# Designing a minibinder against a DUF3830 domain protein

The target is a DUF3830 domain-containing protein from Actinomycetes.

Target sequence: MIESSSRAEIRALWDSAWPAPVDRETAENATVLTLTILDTEFEIRLLAGPAPQTCAAVLQELPVTGYLVHAAWSGDVVRGLGPVDLGEVDATENATACCAPGDVVFSPEHRELSIIYGDNDMRMPTGPVFASVFGRIERKVGVLQQIGRDIRVFGTVPFTISR

Starting minibinder: MSREERIRNVRIFNHGLDEYIKNIAYNLRTGHPEVARLFIQDLKRYAKKYKNGDLFIEFAEMAEEKLEKGELTEEILMEYRREFKKKAEERI

Every structure and every binding result described here is computed, not measured.

## Helices 1 and 2 against the target

The first candidate changes Ile12 to Asn, Val35 to Trp, Phe39 to Ile and Tyr46 to Gln. In the starting design, Ile12 on helix 1 rests against the target's Trp73 and Pro125. The other three are on helix 2: Val35 meets Tyr67, Phe39 fills a space beside Val69, Leu81 and Thr156, and Tyr46 touches His110 and Met124 while hydrogen-bonding to Glu112. Predicted affinity falls by a large margin, so the starting design remains the working design. The new side chains can't be placed reliably. Polar Asn is probably a poor partner for Trp73 and Pro125, but the four changes can't be separated.

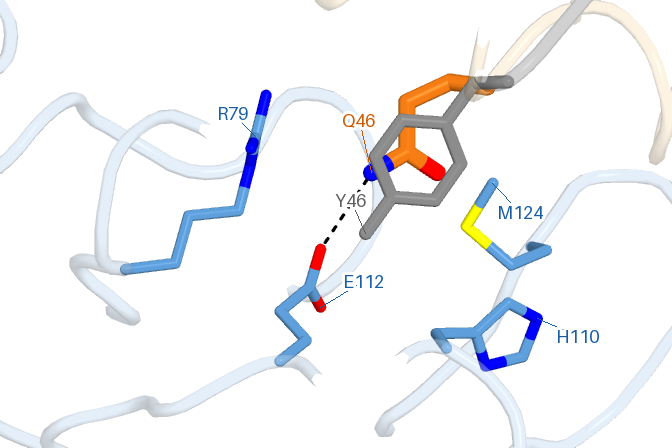
Tyr46 to Gln, with the old side chain in gray, the new one in orange and the target's Arg79, His110, Glu112 and Met124 in blue. Dashes in these pictures mark polar contacts in a single prediction; the text follows the consensus of the predictions, so the two can differ.

The second candidate changes His15 to Lys, Asn23 to Leu, Leu38 to Met and Lys49 to Gln. On helix 1, His15 lies on Trp73 and hydrogen-bonds to the backbone of Ala72, while Asn23 only grazes Val69, Gly155 and Thr156. On helix 2, Leu38 sits on Tyr67 and Leu81, and Lys49 forms a salt bridge with Glu109 beside His110, Met124 and Thr126. This one is also predicted to bind far more weakly, and the working design stays put. With no trustworthy contacts for the new residues, the cause remains open.

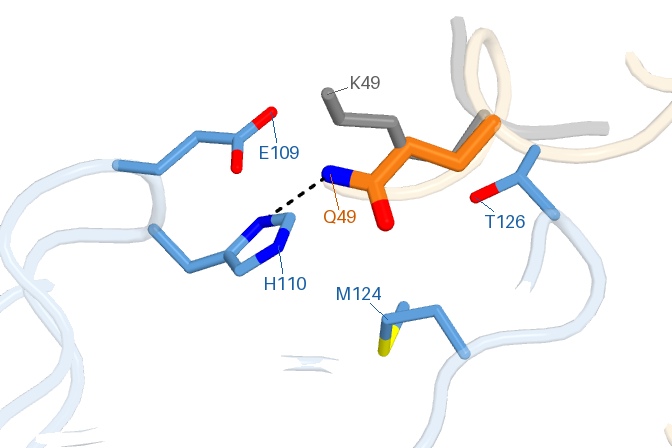
Lys49 to Gln, near the target's Glu109, His110, Met124 and Thr126.

Next come Tyr26 to Phe, Leu38 to Gln, Phe39 to Ile and Arg45 to Pro. Tyr26, on helix 1, touches Phe154 and Gly155 and hydrogen-bonds to the backbone of Phe154. Arg45, on helix 2, lies over Gly82 and Pro83 and hydrogen-bonds to the backbone of His110, despite having the like charge of Arg79 nearby. The candidate comes out behind in the prediction and is set aside. Phe26 keeps its packing but loses the hydrogen bond, Gln38 merely brushes Tyr67 and Leu81, Ile39 keeps only Leu81, and Pro45 has no lasting contact. Putting a polar Gln where Leu38 met greasy neighbors may contribute, though the set can't be untangled.

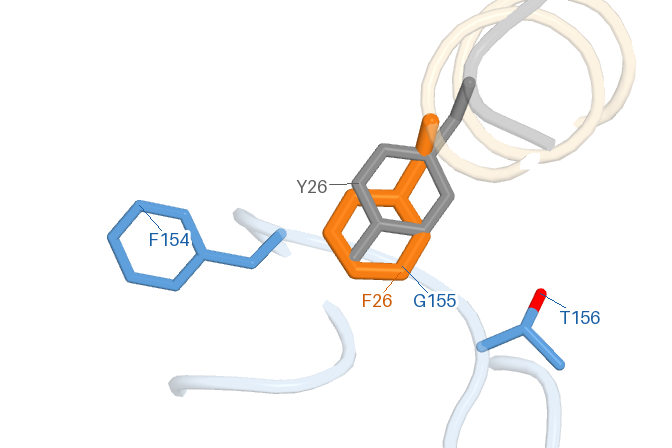
Tyr26 to Phe, beside the target's Phe154, Gly155 and Thr156.

The following candidate stays on helix 1: Glu19 to Ile, Tyr20 to Arg, Lys22 to Arg and Asn23 to Arg. The original residues are all at the fringe, with Glu19 near Ala72, Tyr20 near Arg79, Lys22 near Arg152 and Asn23 near Val69, Gly155 and Thr156. The set is predicted to be severely damaging, and the working design is unchanged. No reliable contacts emerge, but adding positive charge close to the target's Arg79 and Arg152 probably invites repulsion.

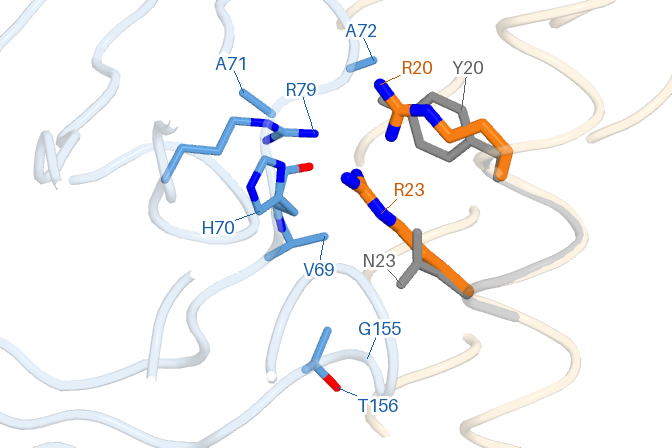
Asn23 to Arg and Tyr20 to Arg, laid onto the earlier design's pose, near the target's Val69, His70, Ala71, Ala72, Arg79, Gly155 and Thr156.

## Around Pro83, Trp73 and His110

A single change now tests helix 2: Arg45 to Met. Arg45 still has its contacts with Gly82 and Pro83 and its hydrogen bond to the His110 backbone. Predicted affinity drops sharply, and Arg45 stays. Met's position is uncertain, but its side chain can't replace the hydrogen bonding of Arg, which is a likely part of the loss.

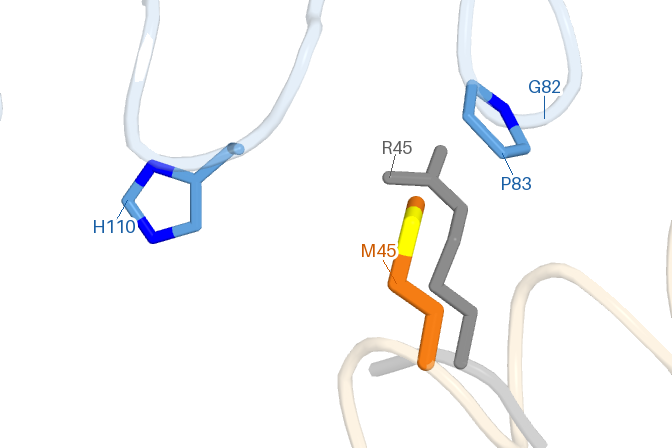
Arg45 to Met, facing the target's Gly82, Pro83 and His110.

Another single change takes Ile12 to Ala, on the part of helix 1 that covers Trp73 and Pro125. The candidate is predicted to bind more weakly, so Ile12 is kept. Ala's contacts aren't resolved with confidence. The simplest inference is that its small side chain leaves too little greasy surface for these two neighbors.

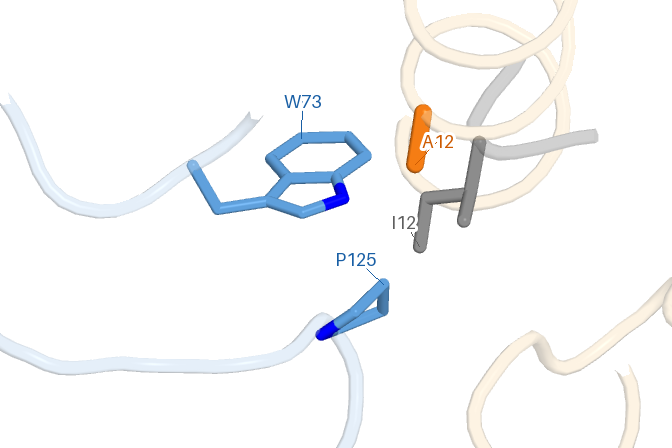
Ile12 to Ala, by the target's Trp73 and Pro125.

Near the end of helix 2, Lys49 to Tyr is tried alone. Lys49 pairs with the target's Glu109 and lies along His110, Met124 and Thr126. The change is predicted to be strongly advantageous, and Tyr49 enters the working design. It gives up the salt bridge but keeps the other three neighbors. A broad aromatic ring probably suits this patch better than a flexible charged chain.

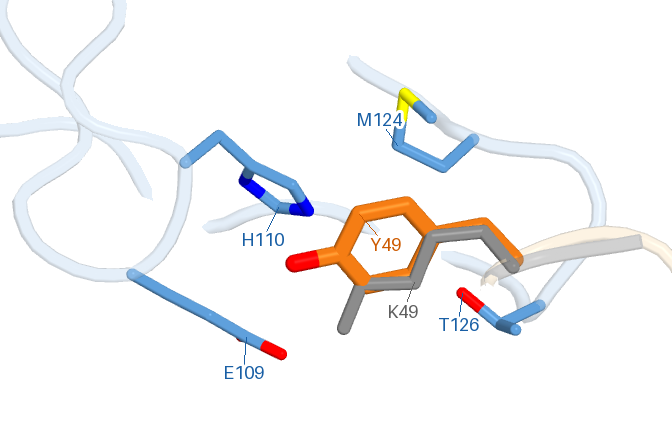
Lys49 to Tyr, against the target's Glu109, His110, Met124 and Thr126.

## From Phe154 across to Arg79

Back on helix 1, Tyr26 becomes Gln. The Tyr touches Phe154 and Gly155 and hydrogen-bonds to the Phe154 backbone. Predicted affinity rises, and Gln26 joins Tyr49 in the working design. Gln hydrogen-bonds instead to the backbone of Val153, without the Tyr's packing. Its ability to hydrogen-bond fits the site, but the contacts alone don't explain why it does better than Tyr.

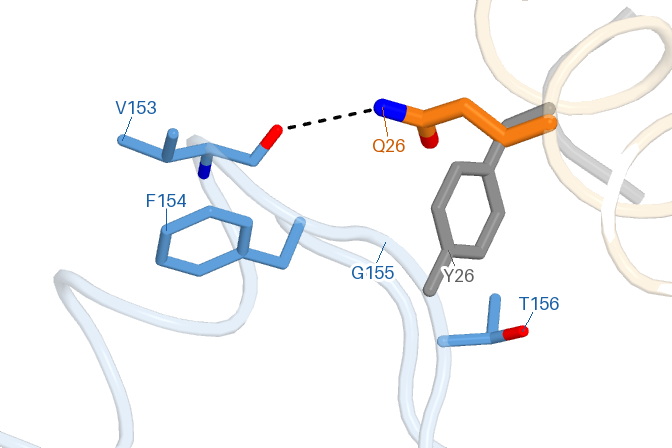
Tyr26 to Gln, near the target's Val153, Phe154, Gly155 and Thr156.

Four changes follow: Ile12 to Ser, Glu19 to Asp, Arg45 to Glu and Tyr50 to Arg. In the working design, Glu19 touches Ala72 and forms a salt bridge with Arg152, and Arg45 hydrogen-bonds to the backbones of Gly82 and His110. Tyr50, in the loop after helix 2, lies on Trp73 and Pro125 and hydrogen-bonds to Trp73. The candidate falls far behind in the prediction and is dropped. Its new contacts can't be read reliably. Losing greasy surface at Ile12 and the aromatic ring at Tyr50 may both hurt, but neither can be blamed alone.

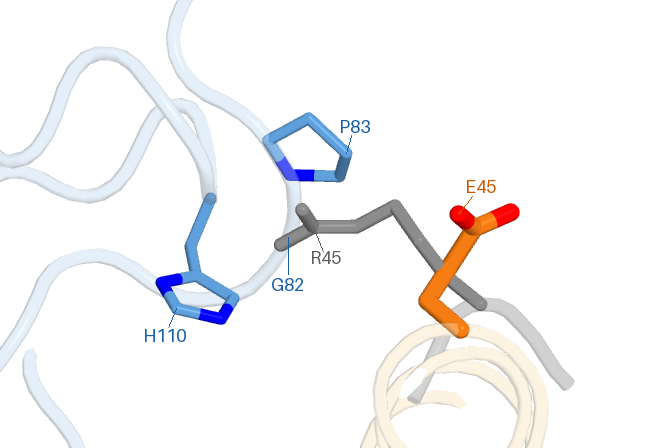
Arg45 to Glu, facing the target's Gly82, Pro83 and His110.

Phe39 to Val trims the middle of helix 2, where Phe touches Val69, Leu81 and Thr156. Predicted affinity is essentially unchanged, so the change is tolerated but not carried forward. Val39 keeps only Leu81. Meanwhile, Gln26 picks up Phe154 and Gly155, and Tyr46 reaches Arg79, which may offset the lost bulk.

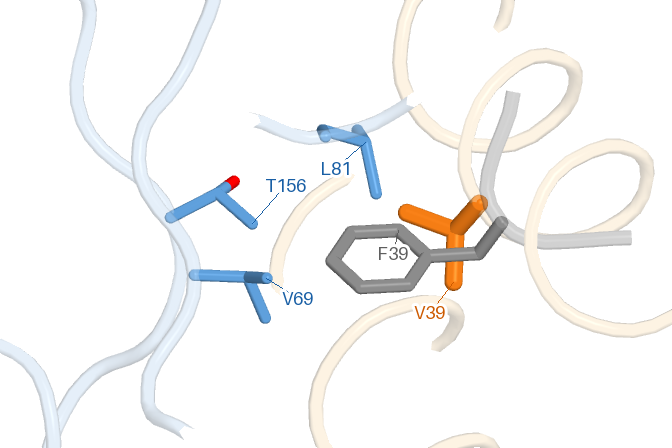
Phe39 to Val, beside the target's Val69, Leu81 and Thr156.

One turn along helix 2, Asp42 becomes Gly. Asp42 forms a salt bridge with the target's Arg79, touches Leu81 and hydrogen-bonds to the Gly82 backbone. The change is predicted to be highly damaging, and Asp42 remains. Although the new pose is unreliable, Gly has no side chain with which to answer Arg79's charge, which probably matters here.

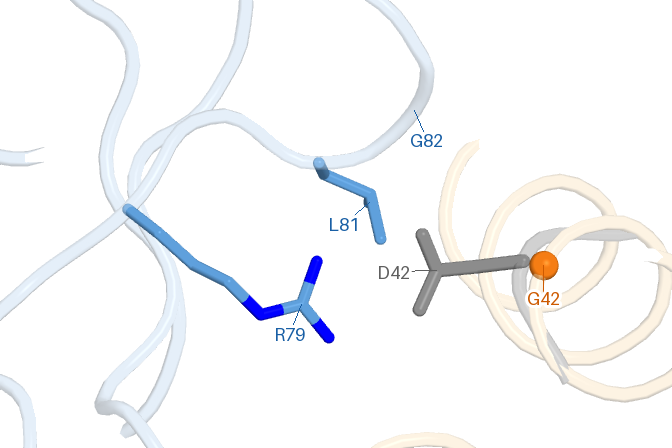
Asp42 to Gly, laid onto the earlier design's pose, near the target's Arg79, Leu81 and Gly82.

## The His110 and Met124 patch

This candidate combines Gln26 to His, Tyr49 to Lys, Phe56 to Leu and Glu89 to Asp. Phe56 and Glu89, on helices 3 and 4, have no steady target contact before or after. Predicted binding weakens greatly, and the working design holds. His26 hydrogen-bonds to the Phe154 backbone, while Lys49 regains its salt bridge with Glu109 and keeps His110, Met124 and Thr126. Losing the aromatic ring at position 49 is a plausible contributor, in line with the earlier single change, but this set doesn't isolate it.

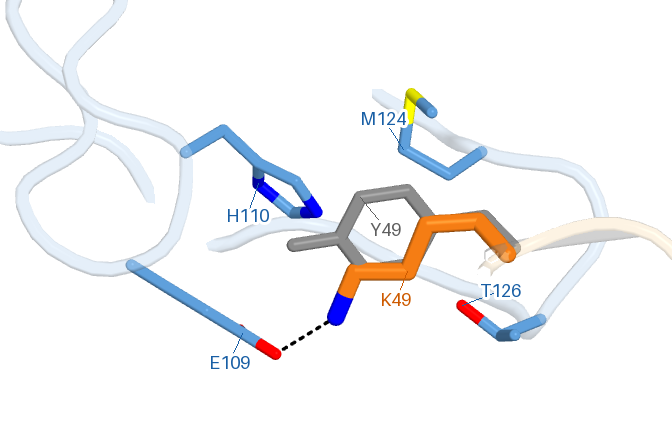
Tyr49 to Lys, by the target's Glu109, His110, Met124 and Thr126.

Now Glu19 becomes Trp, Arg45 becomes Ala, Tyr46 becomes Phe and Tyr49 becomes Leu. The two Tyr residues share His110 and Met124, and Tyr46 also hydrogen-bonds to Glu112. The result is a large predicted loss, and nothing is carried forward. Trp19 covers Val69 and Ala72, but Ala45 retains only Pro83, Phe46 only Met124 and Leu49 only His110. Ile12 and His15 also lose contacts at Trp73 and Ala72. Smaller or less polar side chains probably leave this region poorly matched, though the shares are unknown.

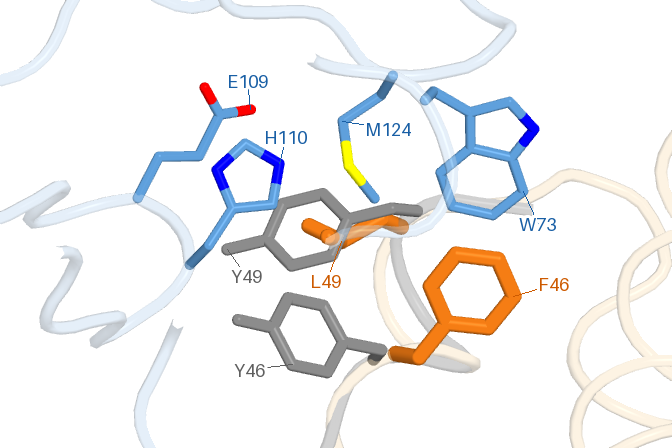
Tyr49 to Leu and Tyr46 to Phe, with the old binder laid onto the new pose, near the target's Trp73, Glu109, His110 and Met124.

The next set is Val35 to Trp, Phe39 to Val, Tyr46 to Lys and Phe56 to Leu. Here Val35 touches only Tyr67, and the other three have the roles already described. The candidate comes out ahead in the prediction, and all four changes enter the working design. Trp35 spans Tyr67, Thr156 and Pro158, and Val39 keeps Leu81. Lys46 forms a salt bridge with Glu112 and touches Met124, even with Arg79's like charge close by. Gln26 gains contacts too, while Arg45 loses its backbone hydrogen bonds. The larger aromatic surface at 35 may help, but the credit belongs to the set.

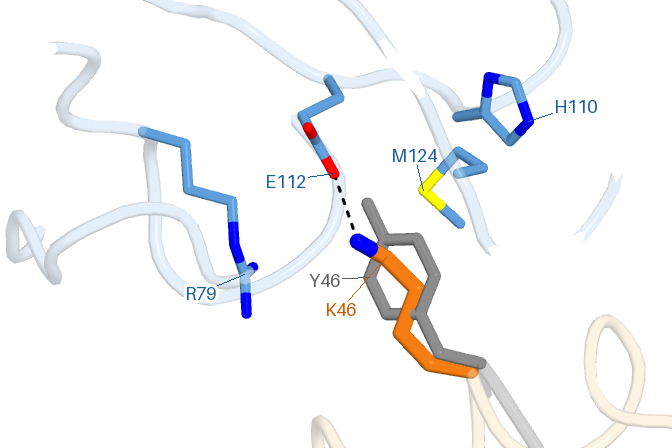
Tyr46 to Lys, among the target's Arg79, His110, Glu112 and Met124.

## Helix 2 and the loop at Trp73

Arg37 to Glu reverses a charge on helix 2 at a position with no steady target contact. The prediction barely moves, and Arg37 is kept. Glu37 makes no contact either, which fits the flat result, although Glu19 regains a salt bridge with Arg152.

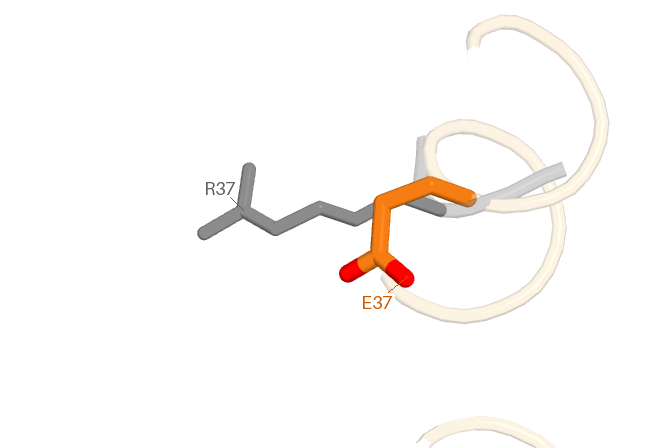
Arg37 to Glu, with no target residue close enough to be drawn.

In the loop, Tyr50 becomes Leu. Tyr50 lies on Trp73 and Pro125 and hydrogen-bonds to Trp73. The candidate is predicted to bind much more weakly, so Tyr50 stays. Leu still touches both neighbors, but Ile12 and His15 lose their contacts with Trp73. Leu has neither the aromatic ring nor the hydroxyl of Tyr, a likely reason for the drop.

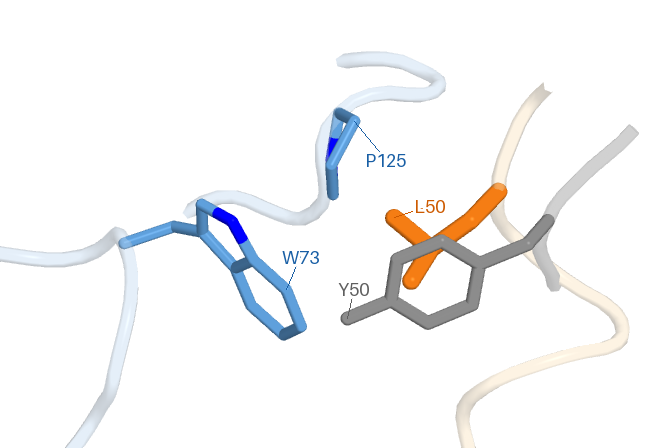
Tyr50 to Leu, against the target's Trp73 and Pro125.

Arg45 to Phe revisits helix 2, where Arg45 now touches only Pro83. Predicted affinity stays level, and the working design is unchanged. Phe45 also rests on Pro83. With Arg45's hydrogen bonds already gone, there was probably less to lose than when Met was tried.

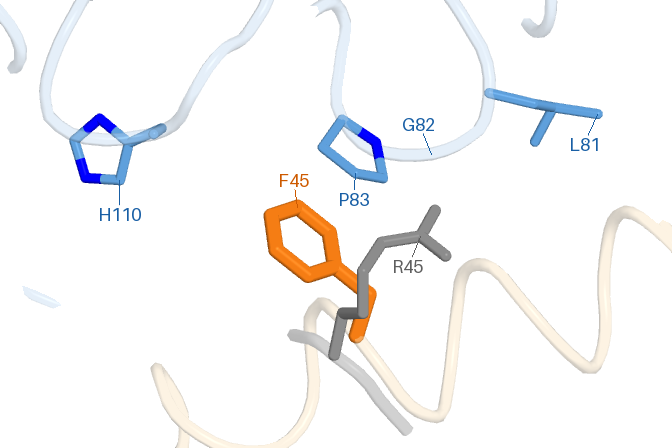
Arg45 to Phe, near the target's Leu81, Gly82, Pro83 and His110.

Finally, Asp42 becomes Trp, replacing the residue that pairs with Arg79 and hydrogen-bonds to the Gly82 backbone. Predicted affinity falls heavily, and Asp42 is retained. Trp's placement is unclear, but it is bulky and carries no negative charge to offer Arg79.

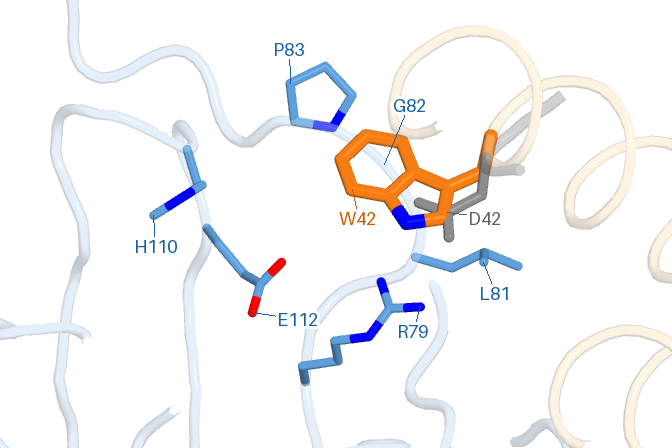
Asp42 to Trp, laid onto the earlier design's pose, near the target's Arg79, Leu81, Gly82, Pro83, His110 and Glu112.

The overall best is therefore the working design with Gln26, Trp35, Val39, Lys46, Tyr49 and Leu56, predicted to bind far more tightly than the start.

Final design: MSREERIRNVRIFNHGLDEYIKNIAQNLRTGHPEWARLVIQDLKRKAKYYKNGDLLIEFAEMAEEKLEKGELTEEILMEYRREFKKKAEERI

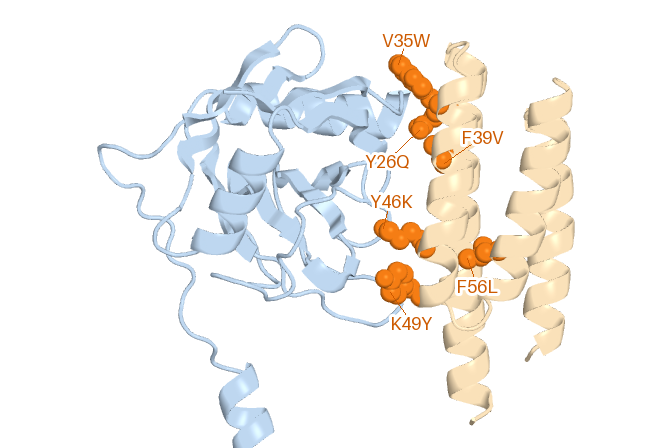
The whole final complex, with the target in pale blue, the binder in pale orange and the side chains that differ from the start as orange spheres.

## What this target wants from a binder

The predictions favor a negative charge at binder position 42, facing the target's Arg79; both Gly and Trp fail there on their own. Around Trp73 and Pro125, they favor a greasy side chain of Ile's size at 12 and Tyr at 50, since Ala and Leu, respectively, cost affinity when tested alone.

At 49, beside His110 and Met124, they favor Tyr over Lys, even at the cost of a salt bridge. Gln and Leu appear there only in losing sets. At 26, Gln is favored over Tyr, while Phe and His were tested only in combinations that lost.

Other lessons depend on context. Trp35 belongs to one losing set and one winning set, so its own value is unsettled. Lys46, able to pair with Glu112, is supported only as part of the winning set. Position 39 tolerates Val, and 45 accepts Phe in the later design, although Met was costly earlier. Extra positive charge near Arg79 and Arg152 looks risky, but that warning also rests on a combined test.